# Variants of a minibinder against fungal ribosomal protein S16

Target, ribosomal protein S16: MVVKIRLQRFGVKKHPFYHIVVSNARTARQSKPIEKLGTYDPIPQDGVKNIEINFLRTKYWIGVGAQPTDVVYKLLEKISLLPPKPHLSKKTEKEK

Starting binder: GIARIEVPLPYRNLIFVADDEGLHLLLDARREGGELIMKFKLYPNVSDSVLKSAVEEAKRILNQ

Computed backbone of the complex, before any changes:
């Protein structure tokens, strides 16, 4: 069973609002999640985005192998729940 | 930098940043039972390192 930490969309088209949730990767994104970890409001009010995270529950799920999506990974990296991407520094990626 | 203001509530920490427009809430961290809830705001002019420092400070204060 693959468990993901992903964004579950709410709100209307012009005002999206997300829940940060733990869910089974095989279920629909909008189905009932295993656990709600927080919220993410991507619409800037005066250039500011609002995020809420249950720090300890998120740390637990990461520790047991839940896979965050790329967007969630970036959010968790900002608060030191996840390290910077595991790739080594950018040395010469060819094709640049 | 980060301006720290202690809230009189015993299990909550509010951390602000100051800029030329005034003080702005960066992090509202509170402990409820065995959970640690962090609400934070992403400002385009506030770096990730400033936010990470605020998170670590809030963890230190609330993990007594």
């Amino acid at each position: 069973m693959v468990v993901k930490i992903r964004l579950q969309r709410f709100g209307v088209k012009k005002h999206p609002f997300y829940h940060i949730v733990v869910s089974n990767a095989r279920t629909a994104r909008q189905s009932k999640p295993i656990e709600k970890l927080g919220t993410y409001d991507p619409i800037p009010q005066d250039g500011v985005k609002n995020i809420e995270i249950n720090f300890l529950r998120t740390k637990y799920w990461i520790g047991v192998g839940a896979q965050p999506t790329d967007v969630v990974y970036k959010l968790l990296e900002k608060i030191s729940l996840l390290p910077p991407k595991p790739h080594l520094s950018k040395k010469t990626e060819k094709e640049k | 930098g980060i301006a720290r203001i202690e809230v009189p509530l015993p299990y909550r920490n509010l951390i602000f940043v100051a800029d030329d427009e005034g003080l702005h809430l960066l992090l509202d961290a509170r402990r409820e039972g065995g959970e640690l809830i962090m609400k934070f705001k992403l400002y385009p002019n506030v770096s990730d390192s400033v936010l990470k420092s605020a998170v670590e400070e809030a963890k230190r204060i609330l993990n007594q």

All structures and binding effects described here were computed, not measured.

## The fourth strand and its adjoining loop

In the first trial, changing binder lysine 41 to arginine probably improved binding. This fourth-strand residue still lay against target Val48 and now also hydrogen-bonded to target Asn50, plausibly because the guanidinium group reaches farther and offers more donors. Arg41 entered the working design.

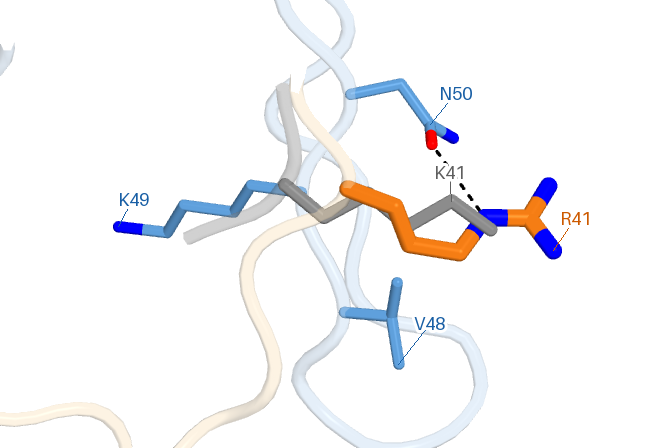
Lysine 41 (gray) to arginine (orange), with target Val48, Lys49 and Asn50 (blue). The close-ups each come from a single predicted structure, whose polar contacts are dashed; some don't hold up in repeat predictions, and the text doesn't count them.

Leucine 42 to alanine with tyrosine 43 to histidine gave much weaker computed binding. Leu42 had shared a backbone hydrogen bond with target Lys49, and Tyr43 had covered target Val48. The variant could not be placed reliably, so blaming the smaller side chains remains an inference.

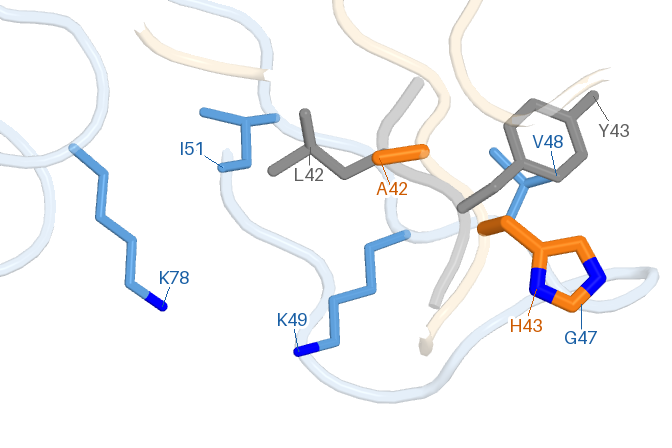
Leucine 42 to alanine and tyrosine 43 to histidine, near target Val48 and Lys49.

Together, lysine 39 to tyrosine, proline 44 to lysine and aspartate 48 to proline were predicted to be very harmful. The original residues had met target Glu52, Gly47 and Lys78, respectively. No dependable complex emerged, though proline could not have kept the salt bridge to Lys78.

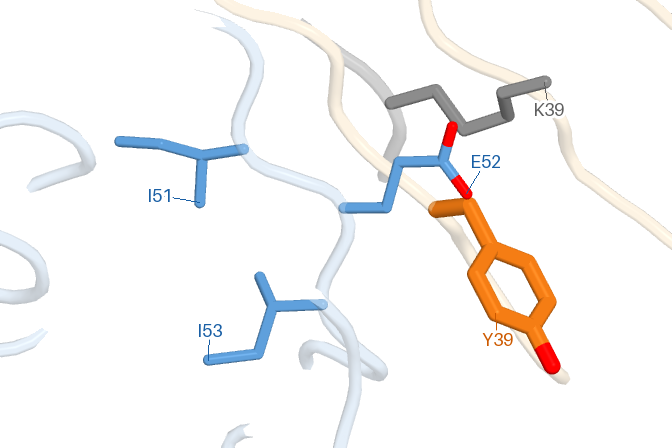
Lysine 39 to tyrosine, near target Glu52.

## Where helix and strand meet the target

After glutamate 56 to histidine, the modelled interface was far less stable. This helix residue had only grazed target Ser80, and the variant's position was uncertain, so the contacts did not explain the loss.

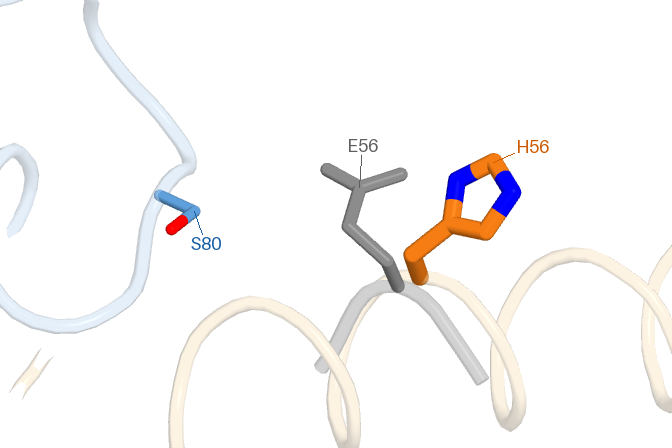
Glutamate 56 to histidine, near target Ser80.

Changing phenylalanine 40 to isoleucine and leucine 51 to arginine greatly loosened the working design's predicted grip. Phe40 had rested on target Ile51 and Ile79, and binder Leu51 on target Lys78. No trustworthy arrangement was found; losing the ring or putting a positive charge beside that lysine could each have contributed.

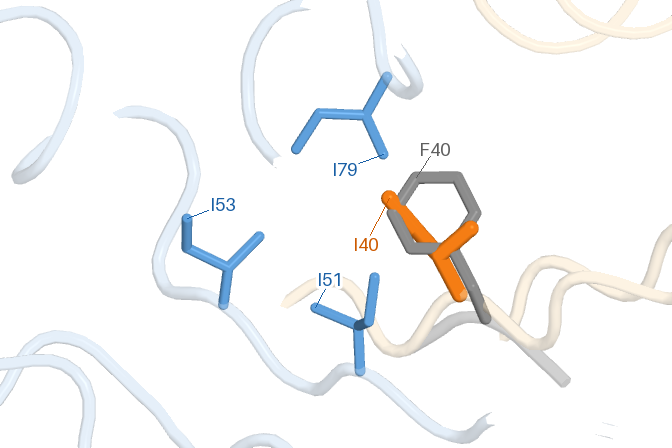
Phenylalanine 40 to isoleucine, near target Ile51, Ile53 and Ile79.

The variant with arginine 41 to glutamine and aspartate 48 to glutamate was predicted to bind far worse. Arg41 had hydrogen-bonded to target Asn50, and Asp48 had paired with target Lys78. Both interactions may depend on reach, but there was no reliable structure to confirm it.

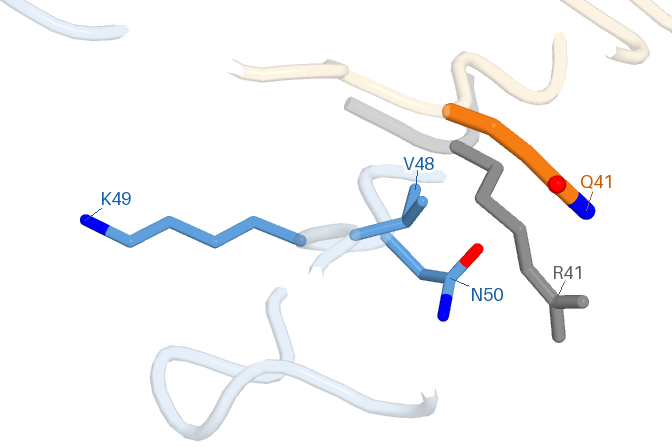
Arginine 41 to glutamine, near target Val48 and Asn50.

Leucine 36 to tyrosine with lysine 59 to isoleucine impaired predicted binding. Ile59 still touched target Phe55, whereas Tyr36 kept its backbone bond to that residue but stopped packing against it. The binder shifted, perhaps to accommodate the larger ring, and Arg41 lost target Asn50. The working design still carried only the Arg41 substitution.

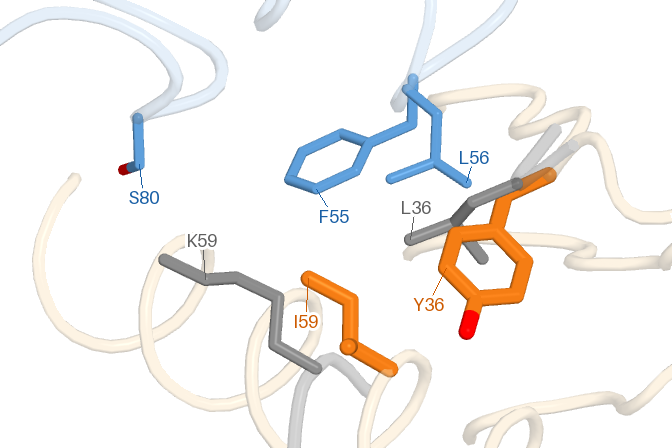
Leucine 36 to tyrosine and lysine 59 to isoleucine, near target Phe55 and Leu56.

Asparagine 13 to valine, glutamate 35 to aspartate and leucine 51 to isoleucine together gave tighter computed binding. Position 13 made no consistent target contact, and Asp35 preserved the hydrogen bond to target Asn54. Binder Ile51 reached target Ile79 as well as Lys78, while binder Phe40 and Val55 gained contact with target Phe55. Better hydrophobic packing was a plausible cause, although no substitution was tested alone. All three were kept.

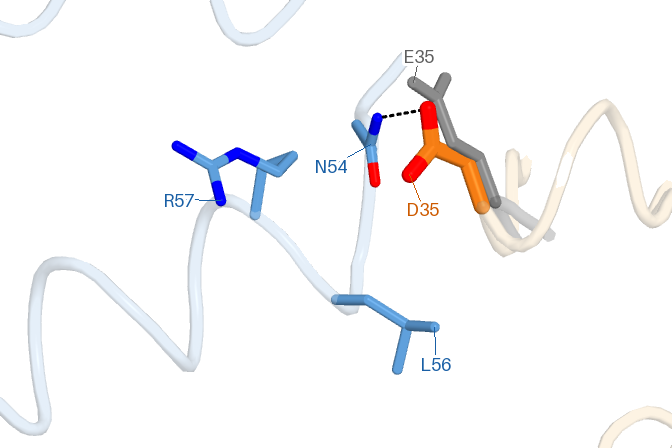
Glutamate 35 to aspartate, near target Asn54, Leu56 and Arg57.

## The hydrophobic patch and its rim

Phenylalanine 40 to threonine was very harmful to predicted binding. The backbone bond to target Ile51 survived, but packing against target Ile51, Phe55 and Ile79 disappeared. A small polar side chain apparently could not cover the surface the ring had buried.

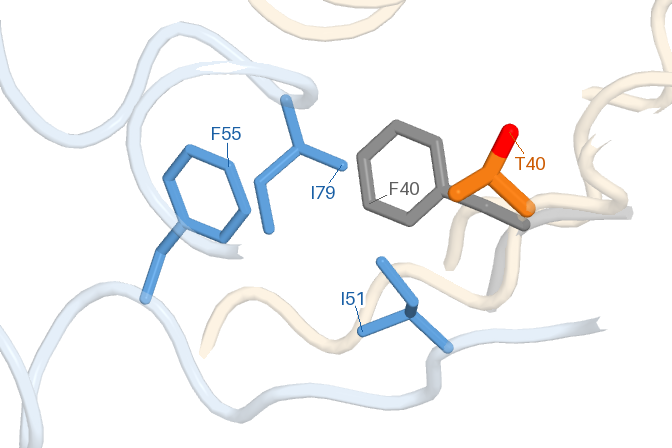
Phenylalanine 40 to threonine, near target Ile51, Phe55 and Ile79.

After glycine 34 to lysine and lysine 52 to glutamine, the modelled interface was about as stable as before. Position 34 still only brushed target Leu56. Position 52 exchanged a glancing contact with target Ser80 for a hydrogen bond to the backbone of target Glu77, while binder Lys59 left target Phe55. Neither substitution was retained.

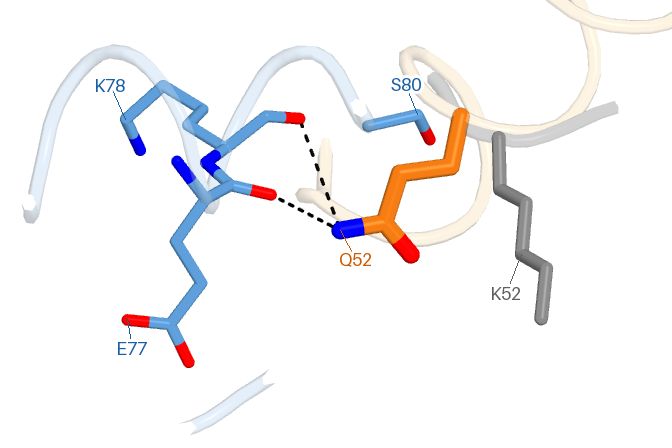
Lysine 52 to glutamine, near target Glu77, Lys78 and Ser80.

Changing leucine 9 to serine and methionine 38 to leucine improved the working design's predicted grip. Position 9 had no lasting target contact before or after. Leu38, like methionine, bonded to the backbone of target Ile53 and lay against target Phe55. Leucine's lower flexibility may have helped, but the contacts offered no clear explanation. Both substitutions were carried forward.

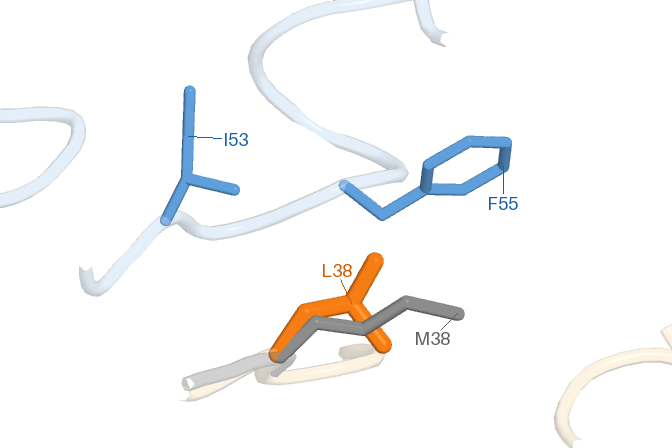
Methionine 38 to leucine, near target Ile53 and Phe55.

With tyrosine 43 to tryptophan and binder isoleucine 51 to glutamate, predicted binding was far worse. Trp43 still covered target Val48, but Glu51 largely withdrew from target Lys78 and Ile79, and Arg41 lost target Asn50. A carboxylate probably suited this nonpolar contact poorly, despite the nearby lysine.

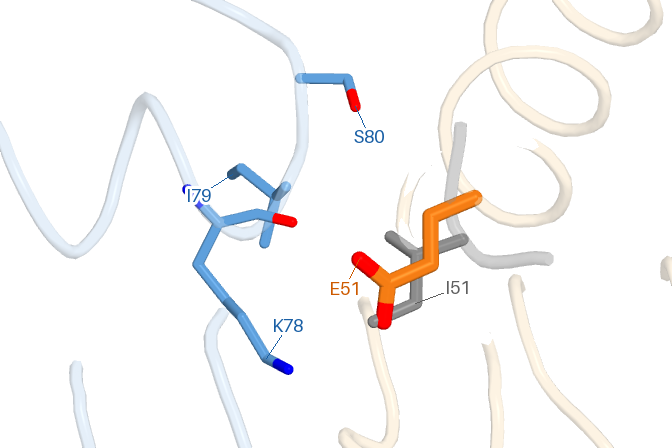
Binder isoleucine 51 to glutamate, near target Lys78, Ile79 and Ser80.

Phenylalanine 40 to arginine severely impaired predicted binding. Arginine kept the strand pairing and added a hydrogen bond to the backbone of target Lys78, but gave up packing on target Ile51 and Ile79. Binder Asp48 also lost its salt bridge. As with threonine, the result suggested that this site needed hydrophobic bulk.

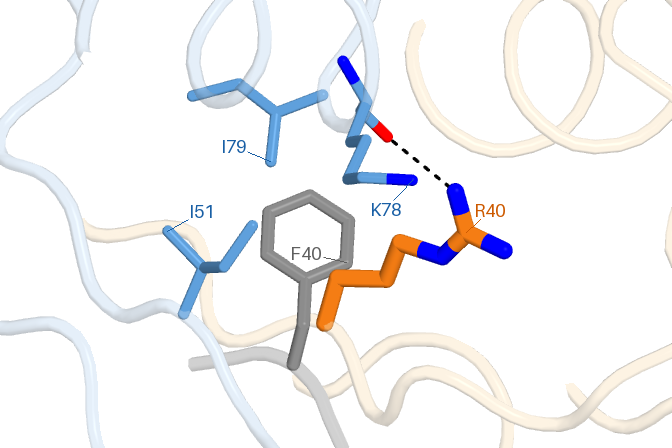
Phenylalanine 40 to arginine, near target Ile51, Lys78 and Ile79.

## Along the paired strands

Isoleucine 37 to leucine with valine 55 to alanine gave weaker computed binding. Ile37 had spanned target Glu52 and Asn54, whereas leucine touched only Asn54. Position 55 stayed at the margin of target Ile79. Losing isoleucine's beta branch, which favors strands, may have mattered, as may the smaller helix residue.

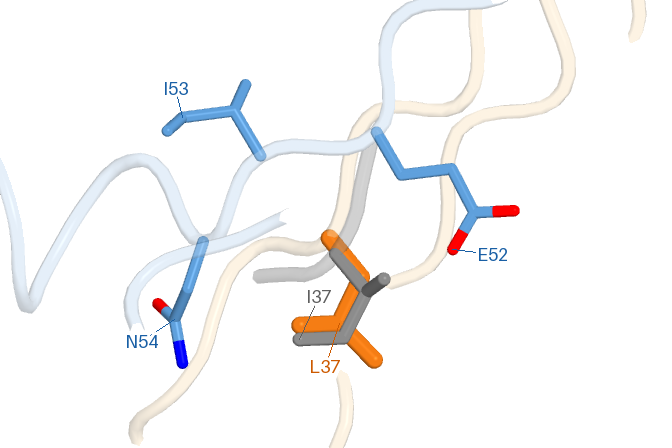
Isoleucine 37 to leucine, near target Glu52 and Asn54.

Aspartate 35 to glycine, leucine 42 to isoleucine and aspartate 48 to leucine were jointly predicted to be harmful. Ile42 kept the backbone bond to target Lys49 but leaned on target Lys78 instead of target Ile51. Gly35 lost the hydrogen bond to target Asn54, and Leu48 touched Lys78 without pairing with its charge. The missing polar interactions plausibly contributed.

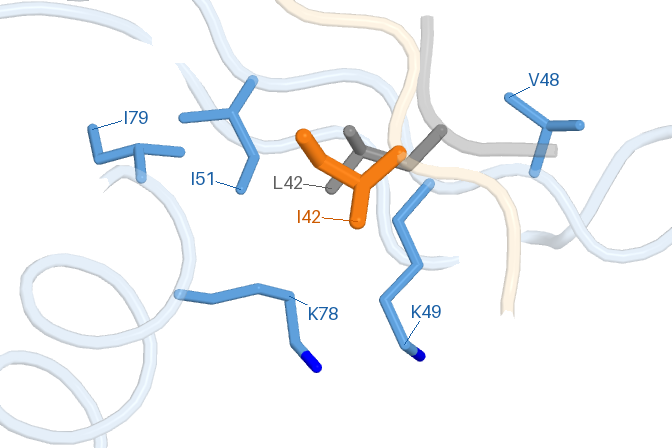
Leucine 42 to isoleucine, near target Lys49, Ile51 and Lys78.

After isoleucine 37 to valine, arginine 41 to lysine and leucine 42 to tyrosine, the modelled interface was much less stable. In the working design, Ile37 met target Glu52 and Asn54, Arg41 engaged target Asp46, Val48 and Asn50, and Leu42 rested on target Ile51. Lysine had already ranked below arginine at 41, but without a credible complex the loss could not be apportioned.

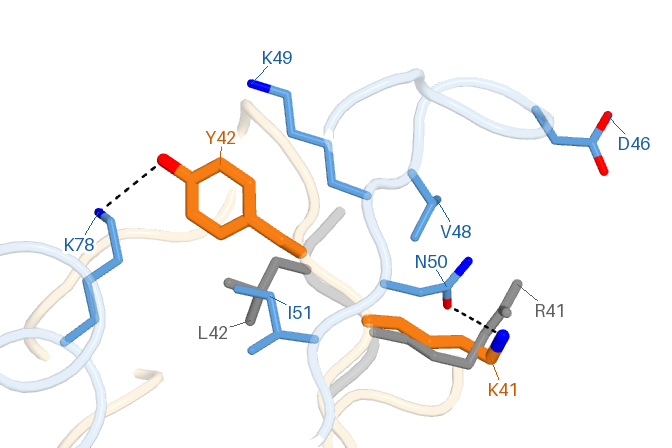
Leucine 42 to tyrosine and arginine 41 to lysine, near target Asp46, Asn50 and Ile51.

Changing leucine 38 to asparagine and tyrosine 43 to isoleucine sharply loosened the predicted grip. Asn38 retained the contacts with target Ile53 and Phe55, but Ile43 scarcely reached target Val48. Binder Phe40 also lost its packing on target Ile51. An amide against a hydrophobic surface and the missing loop ring were both possible causes.

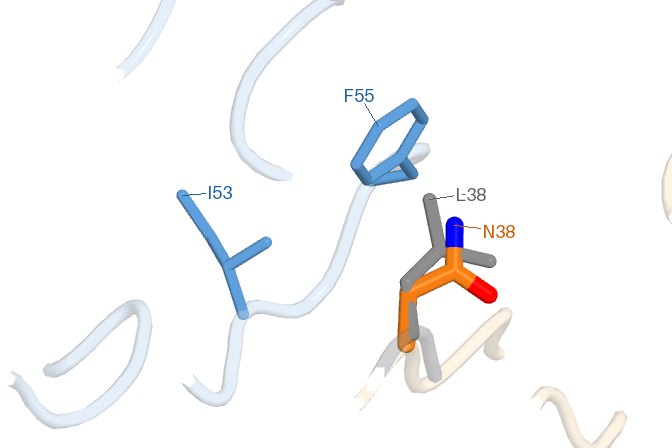
Leucine 38 to asparagine, near target Ile53 and Phe55.

The isoleucine 37 to glutamine variant was predicted to bind worse than the working design. Glutamine added a hydrogen bond to target Glu52 but, like leucine earlier, lost target Asn54. Spanning both residues was apparently worth more than the new bond.

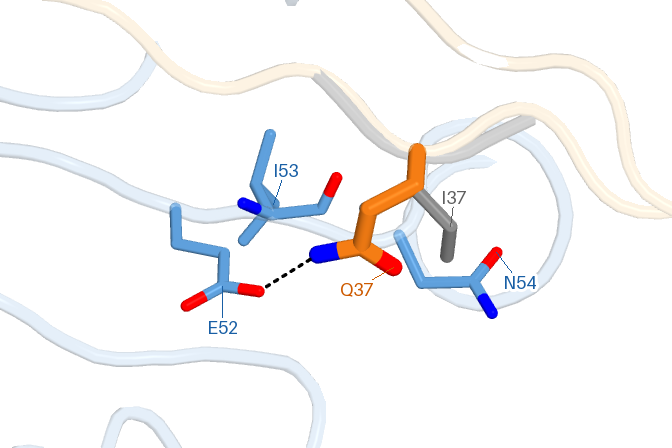
Isoleucine 37 to glutamine, near target Glu52 and Asn54.

## The whole interface

The best design combined Ser9, Val13, Asp35, Leu38, Arg41 and Ile51, and was predicted to bind far better than the starting binder, with a confidently modelled interface.

Its sequence: GIARIEVPSPYRVLIFVADDEGLHLLLDARREGGDLILKFRLYPNVSDSVIKSAVEEAKRILNQ

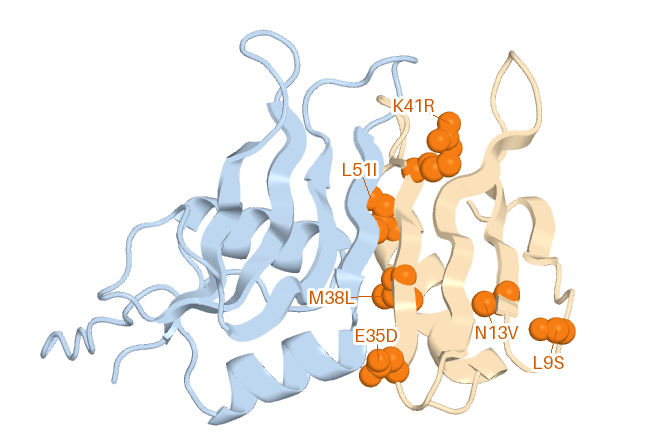
The final complex, with the target pale blue, the binder pale orange and side chains that differ from the start as orange spheres.

The predictions favor a binder strand whose residues 36, 38, 40 and 42 pair with the backbone of target Phe55, Ile53, Ile51 and Lys49. The clearest side-chain preference is for phenylalanine at 40, covering target Ile51 and Ile79. Leucines at 36, 38 and 42 complete that hydrophobic face, although their evidence comes from combined substitutions. On the strand's other face, the models favor isoleucine at 37, across target Glu52 and Asn54, and arginine at 41, reaching target Asp46 and Asn50.

Around the strand, they more tentatively favor a hydrogen-bonding residue at 35 for target Asn54, an aromatic ring at 43 over target Val48, aspartate at 48 against target Lys78, and an aliphatic residue at 51 beside target Ile79. They argue against polar or charged side chains on the hydrophobic face, against trading packing for an extra hydrogen bond and, for reasons the contacts leave open, against histidine in place of binder Glu56.